# Side-chain changes in a minibinder against RlpA

The target was the bacterial endolytic peptidoglycan transglycosylase RlpA.

Target sequence: MLPTPAAPSLELDIEPIAGGVASYYGRHLAGARTASGQRFNPDALTCAHRTLAFGTKVQVTNPANGESVVVTVNDRGPFHGNRVIDLSHAAAEEIGILGKGSSKVELAVLND

Starting minibinder: SSPEEFAAERASLKAEMYRAFDLTAQIELKAAAKKLAGLSPEERAQKLRDYYNSMRKKFEERLAKFDAVMDEDEQ

Predicted complex (target, then binder):
């Protein structure tokens, strides 16, 4: 079956991707270089992901409370355990996972 | 890094935050509009405007924290 041409008028293309366990960076890491070369700012809305291209926008949803946040990938990892994403402190705060160590999240890539 | 490079990096990160806010607002307003379908068009529009303004105010507060971190890093 031939692929359908991209719809020309869609405002936002949301593509679910594998979710899982999320954790977050501590604020003490402020100023450290991420794998993208950007400085970590704990109050920016950023994340680490193993494979998504730097600059990719990801919607992260906490299903326990329904809160979500859009983050930009600027780092690599997490490489150990079963975590799928590490959030900036601000992003973790937005979805209510501060103080919980790690939490289950749903992920979607925002194309555009 | 030079002051020019640092300023460019800061501007780029800030632009990414604005883009992330814009995407968040579009998603949240679309979801809110569905919940408000039972209201008159005028009531729905007013509630959506209020919701957007609330999100924008929270985002502006986060930008202030972002800027404070970048100010400290500039030293």
């Amino acid at each position: 079956m031939l692929p359908t041409p991209a719809a020309p008028s869609l405002e936002l293309d949301i593509e679910p991707i594998a979710g899982g366990v999320a954790s977050y960076y501590g604020r003490h890491l402020a100023g450290a270089r991420t794998a993208s070369g950007q400085r970590f700012n704990p109050d920016a809305l950023t994340c680490a992901h193993r494979t998504l291209a730097f600059g990719t926008k990801v919607q992260v949803t906490n299903p326990a409370n329904g809160e979500s946040v859009v983050v930009t990938v600027n780092d690599r990892g997490p490489f150990h355990g079963n975590r799928v994403i590490d959030l900036s402190h601000a992003a973790a705060e937005e979805i209510g996972i501060l103080g919980k160590g790690s939490s289950k999240v749903e992920l979607a890539v925002l194309n555009d | 890094s030079s002051p020019e490079e640092f300023a460019a990096e800061r501007a780029s990160l800030k632009a990414e935050m604005y883009r992330a806010f814009d995407l968040t607002a579009q998603i949240e307003l679309k979801a809110a509009a569905k919940k408000l379908a039972g209201l008159s068009p005028e009531e729905r529009a007013q509630k959506l405007r209020d919701y957007y303004n609330s999100m924008r105010k929270k985002f502006e507060e986060r930008l202030a924290k972002f800027d404070a971190v970048m100010d400290e890093d500039e030293q």

All structures and outcomes below are predictions from a structural model, plausible but never verified by measurement.

## K65Y

Replacing K65 in the binder's second helix with tyrosine gave a far poorer predicted binder than the starting design. The lysine had rested against D43, in a loop of the target, whereas the tyrosine variant could not be placed on RlpA with any confidence. A flexible, positively charged side chain probably suited this acidic neighbour better than a bulky neutral ring. The starting design remained the current lead.

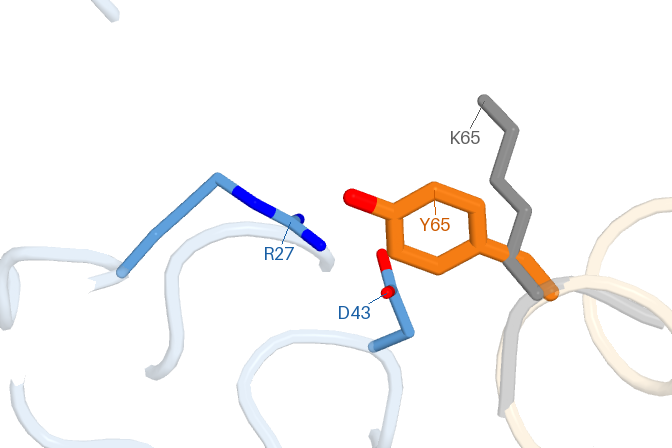
K65Y near target R27 and D43, with the variant laid onto the earlier design's pose, the old side chain in gray, the new one in orange and target residues in blue. These views use one predicted model apiece and draw its polar contacts as dashes; the text counts only contacts that most of the models share.

## K65N

With asparagine at the same position, the modelled interaction became much weaker. N65 still touched target D43, so simply reaching that residue was not enough. The lysine had shown no salt bridge, but its charge may have offered a looser attraction that a short, neutral amide could not supply. K65 stayed.

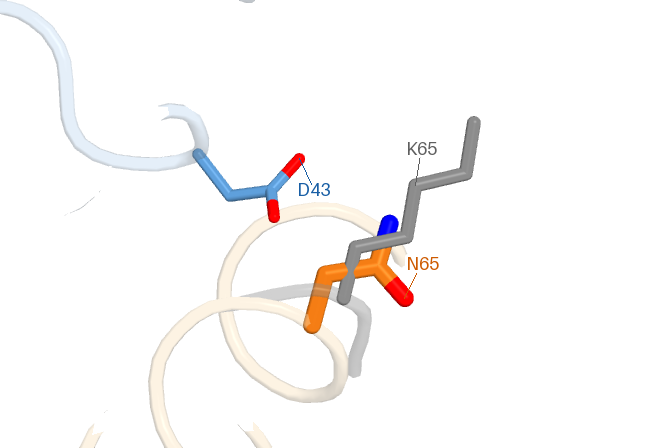
The binder's K65N change beside target D43.

## E16D

Shortening E16 to aspartate in the binder's first helix was predicted to improve binding. The glutamate had formed a hydrogen bond with target Q38. The aspartate instead made a salt bridge with target K57 and sat against target T72, both strand residues. Removing a methylene group preserved the negative charge while apparently placing it where it could pair with the lysine. This variant became the current lead.

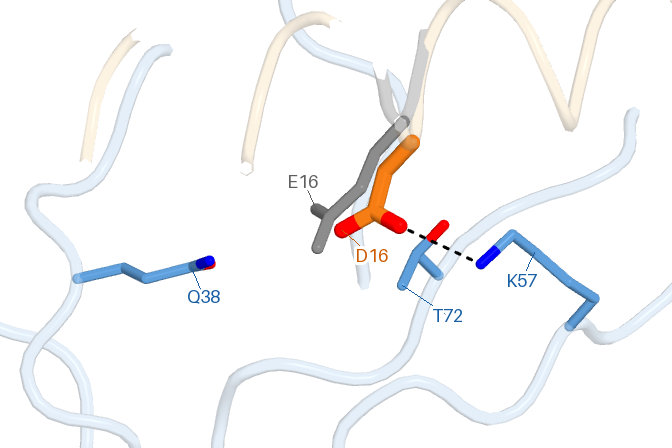
E16D with target residues Q38, K57 and T72.

## M70Q

The M70Q variant, altered near the end of the binder's second helix, underperformed the current lead in silico. Methionine had lain against target N41, but glutamine found no consistent partner. Elsewhere, binder R56 lost contact with target L2, and binder V69 with target P42. Glutamine is close to methionine in length, so its greater polarity may have been the problem, favouring water over the loop surface. The change was dropped.

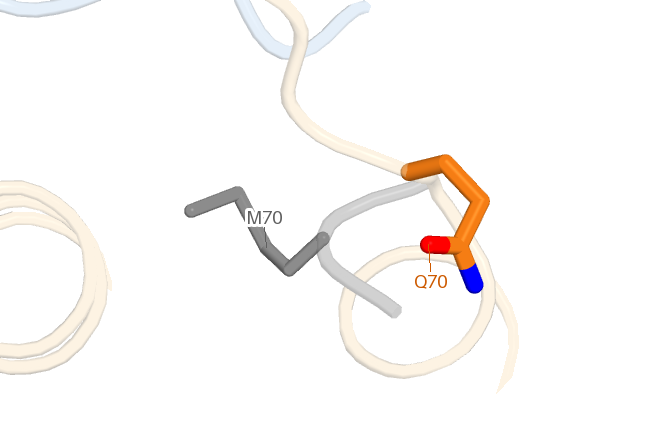
M70Q with the old binder laid onto the new pose and no target residue near enough to draw.

## F66D

Putting aspartate in place of F66, also in the binder's second helix, was predicted to impair binding severely. The phenylalanine had nestled against target N41, D43 and A44, with a backbone hydrogen bond to N41. No reliable arrangement of the complex emerged for the variant. The change removed a broad nonpolar surface and introduced a negative charge near target D43, and either could have been responsible. The lead kept F66.

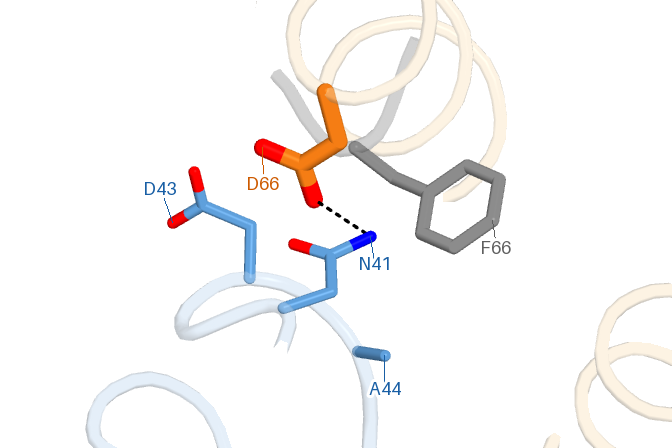
F66D alongside N41, D43 and A44 of the target.

## K65N on the E16D background

Made again, now with D16 in the binder, K65N underperformed the current lead by a wide margin in silico. Asparagine kept the contact with target D43, but nearby support fell away: binder F66 parted from target D43, binder V69 from target P42, and binder M70 from target N41.

A new hydrogen bond from binder T24 to the backbone of target V70 and a contact between binder D73 and target R39 did not compensate. The pattern suggested that K65 helped seat this stretch of helix on the target loop, and the lysine was retained.

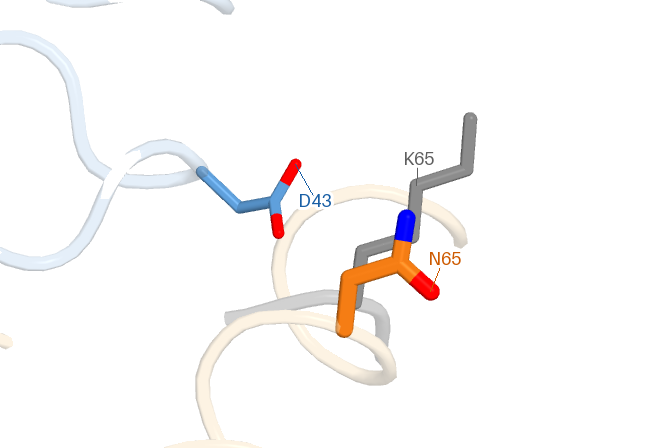
K65N in the D16-containing binder, next to target D43.

## M70A

Trimming binder M70 to alanine weakened the modelled interaction. Where methionine had leaned on target N41, the alanine methyl group only grazed it. Taken with M70Q, this suggested that the position needed both reach and nonpolar character, since glutamine offered only the former and alanine only the latter. Methionine stayed in place.

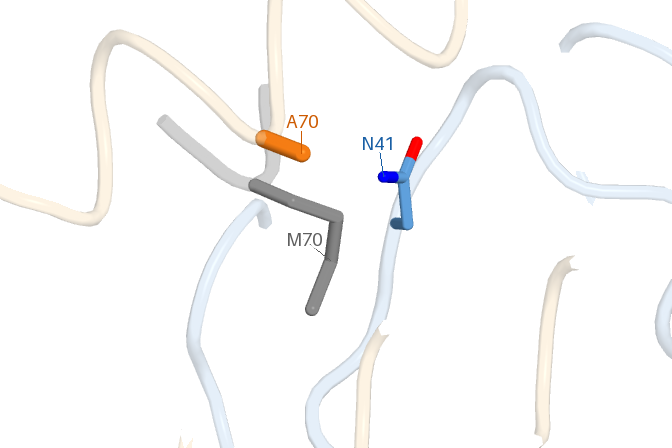
The M70A change and target N41.

## L23S

Serine in place of L23, in the binder's first helix, produced a much poorer predicted binder. Leucine had fitted against K57, V70 and L110 on the target's strands, and without it the binder's position became uncertain. Valine, leucine and the hydrocarbon stem of a lysine can form a greasy patch, which a small polar serine would probably cover badly. The variant was set aside.

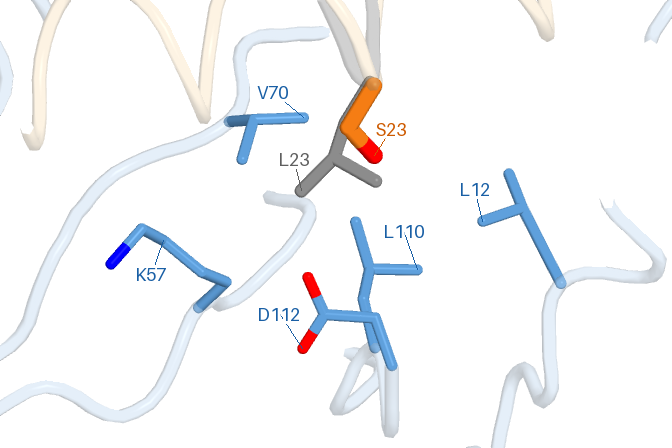
L23S laid onto the earlier design's pose, with target L12, K57, V70, L110 and D112.

## D16K

Reversing the charge at binder position 16 with D16K was predicted to diminish binding sharply. Aspartate had paired with target K57 and contacted target T72, while the lysine variant had no trustworthy placement. The likely explanation was that a salt bridge had been traded for repulsion between lysines, perhaps made worse by the longer side chain. D16 was kept.

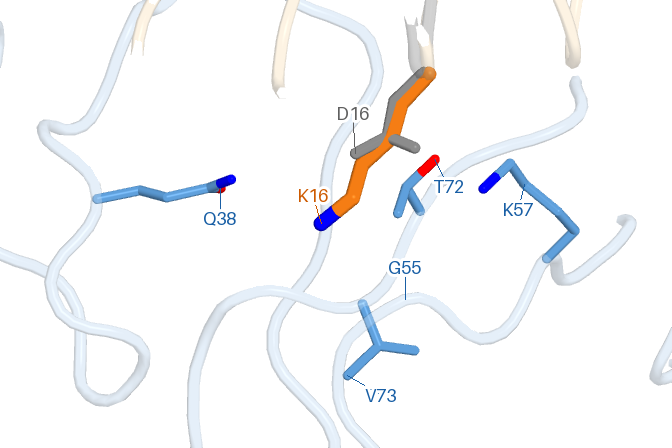
D16K laid onto the earlier design's pose, among target Q38, G55, K57, T72 and V73.

## D73I

The D73I variant, changed at the far end of the binder's second helix, outperformed the current lead in silico. Aspartate had been linked to target R39 by a backbone hydrogen bond. Isoleucine instead settled against target G31 and R39.

An acid might seem the natural partner for arginine, but arginine also has a hydrocarbon stem, and glycine leaves its backbone exposed. Covering those surfaces appeared to be worth more than the hydrogen bond. The current lead now carried E16D/D73I.

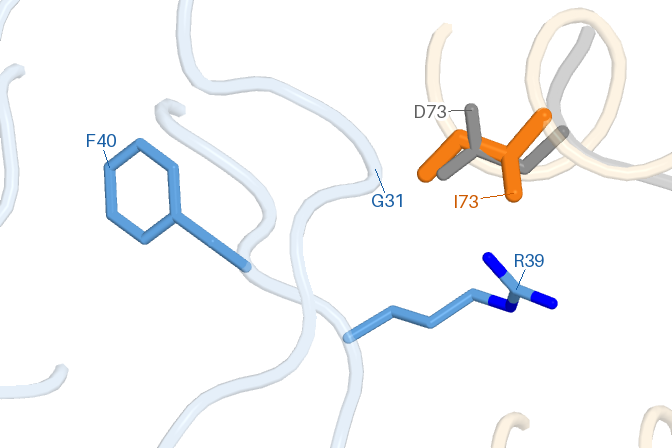
D73I with target G31, R39 and F40.

## I73T

When the binder's new I73 was changed to threonine, the modelled interaction got weaker. Threonine only brushed target G31 and R39, where isoleucine had made fuller contact. Both side chains branch at the beta carbon, so branching alone was evidently insufficient, and isoleucine's larger nonpolar surface was the likelier source of its advantage. I73 was carried forward.

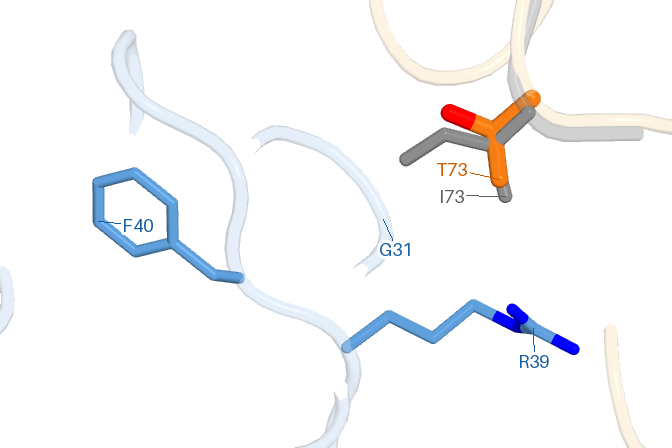
I73T beside G31, R39 and F40 of the target.

## I27S

Exchanging I27 for serine in the binder's first helix was predicted to impair binding. Isoleucine had made hydrophobic contacts with target L12 and L110, which serine replaced with a hydrogen bond to target Q59. Binder T24 also gained a hydrogen bond to the backbone of target V70, and binder Q26 came against target L12. These gains seemed not to repay the lost hydrophobic burial, perhaps because surface hydrogen bonds compete with water. The lead was unchanged.

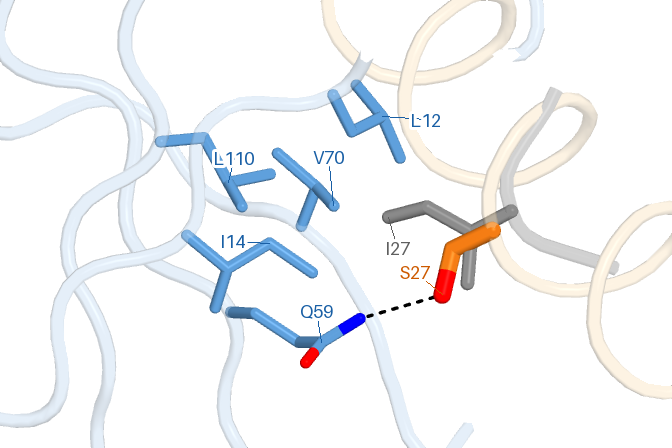
I27S amid target L12, I14, Q59, V70 and L110.

## L23T

Threonine at binder position 23 made a poorer predicted binder than the current lead. It preserved leucine's contacts with target L12, V70 and L110, but hydrogen-bonded to target K57 where leucine had rested against it. Meanwhile, binder D16 lost its salt bridge with K57 and took up a hydrogen bond to target Q38. Binder R19 also lost contact with target K57, and binder M17 with target L45.

As with serine, a smaller polar residue appeared to suit this patch less well, and here it may also have disturbed a neighbouring charge pair. L23 remained.

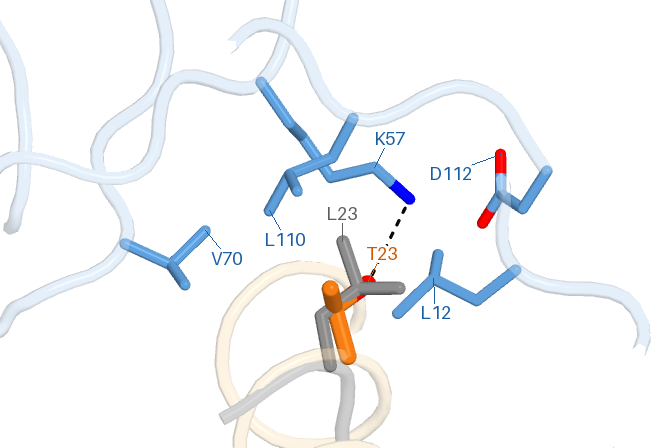
L23T with target L12, K57, V70, L110 and D112.

## K65L

Leucine at binder position 65 was predicted to diminish binding greatly. Like lysine, it lay against target D43. Binder A20 gained contact with target L45, and binder T24 a hydrogen bond to the backbone of target V70, but binder M17, R19 and F66 lost their packing against target L45, D112 and D43, respectively.

Those shifts did not clearly explain so large a drop. Aromatic, polar and aliphatic replacements had all fared badly, and all lacked lysine's positive charge, which made electrostatics the simplest inference. The change was not adopted.

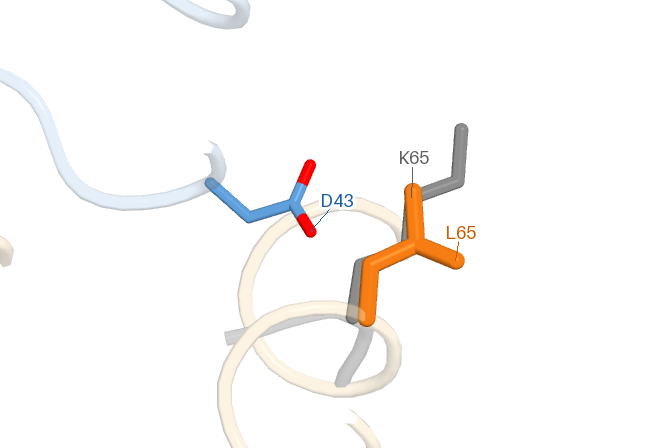
The K65L change next to target D43.

## V69L

The binder underperformed in silico when V69, in its second helix, was enlarged to leucine. The new residue kept valine's contacts with target N41 and P42 and also reached target A30. However, binder M17 came away from target L45, and binder F66 from target D43. The extra bulk may have nudged the binder out of its best seating, although the contacts alone did not establish the cause. The lead retained V69.

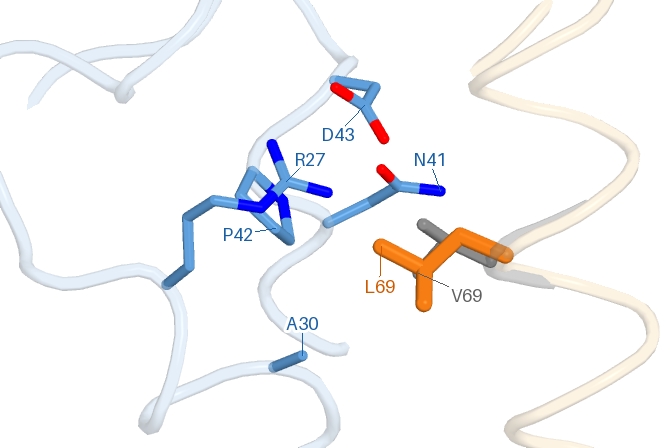
V69L among target R27, A30, N41, P42 and D43.

## E28R

Switching E28 to arginine in the binder's first helix was predicted to boost binding. Glutamate had scarcely reached target S68. Arginine donated a hydrogen bond to the S68 backbone and formed a salt bridge with E94 on a target helix, so its length and positive charge both appeared useful.

Binder E9 also gained contact with target Q38 and a hydrogen bond to the backbone of target R39, while binder A20 met target L45. The variant came out ahead even though binder F6, M17 and F66 lost contact with target R39, L45 and D43, respectively. It became the current lead.

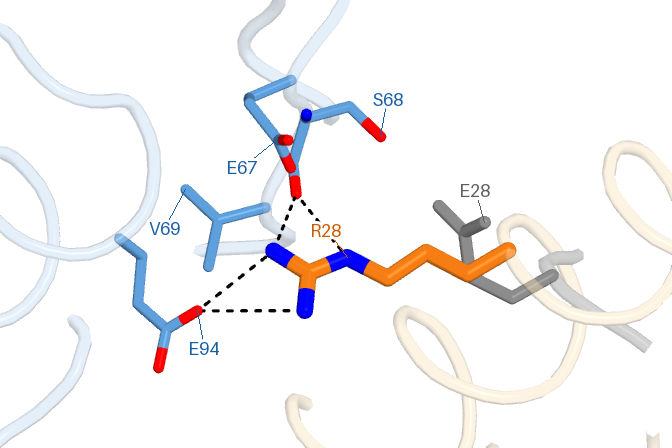
E28R with target E67, S68, V69 and E94.

## E16D/E28R/D73I

The highest-ranked variant of the series combined E16D/E28R/D73I. It was a far better predicted binder than the starting design, and its interface was modelled with confidence.

Final sequence: SSPEEFAAERASLKADMYRAFDLTAQIRLKAAAKKLAGLSPEERAQKLRDYYNSMRKKFEERLAKFDAVMDEIEQ

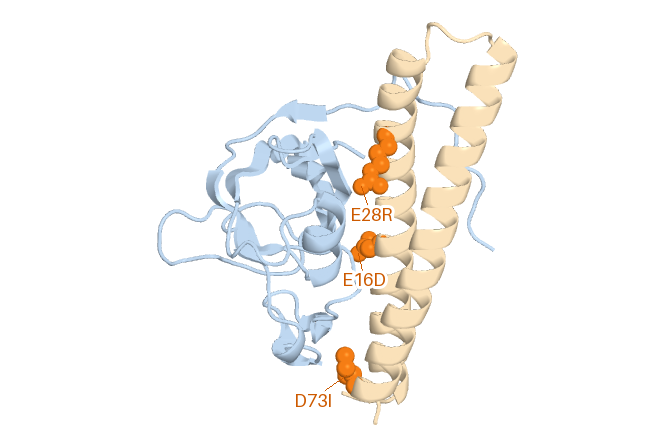
The whole final complex, with the target in pale blue, the binder in pale orange and the side chains that differ from the start as orange spheres.

## What the predictions favoured against RlpA

On the binder's first helix, the predictions favoured hydrophobic L23 and I27 over the patch around target V70 and L110. Complementary charges flanked them, with a short acid at position 16 for target K57 and arginine at position 28 for target E94 and the S68 backbone.

On the second helix, they favoured lysine at 65, phenylalanine at 66, a compact valine at 69 and a long, nonpolar methionine at 70, all facing the target loop from N41 to A44. Isoleucine at 73 extended the contact to target G31 and R39. Binder E9, R19, K58 and R62 formed further salt bridges in the final model, but they were never varied, so their importance remained untested.

The largest predicted penalties came from replacing binder K65 with a neutral residue, or placing an acid at 66, serine at 23 or lysine at 16. Less costly, but still worth avoiding, were threonine at 23 or 73, serine at 27, leucine at 69, and glutamine or alanine at 70. At binder positions 23, 27 and 73, the models preferred a well-fitting nonpolar side chain even when a polar residue offered a hydrogen bond.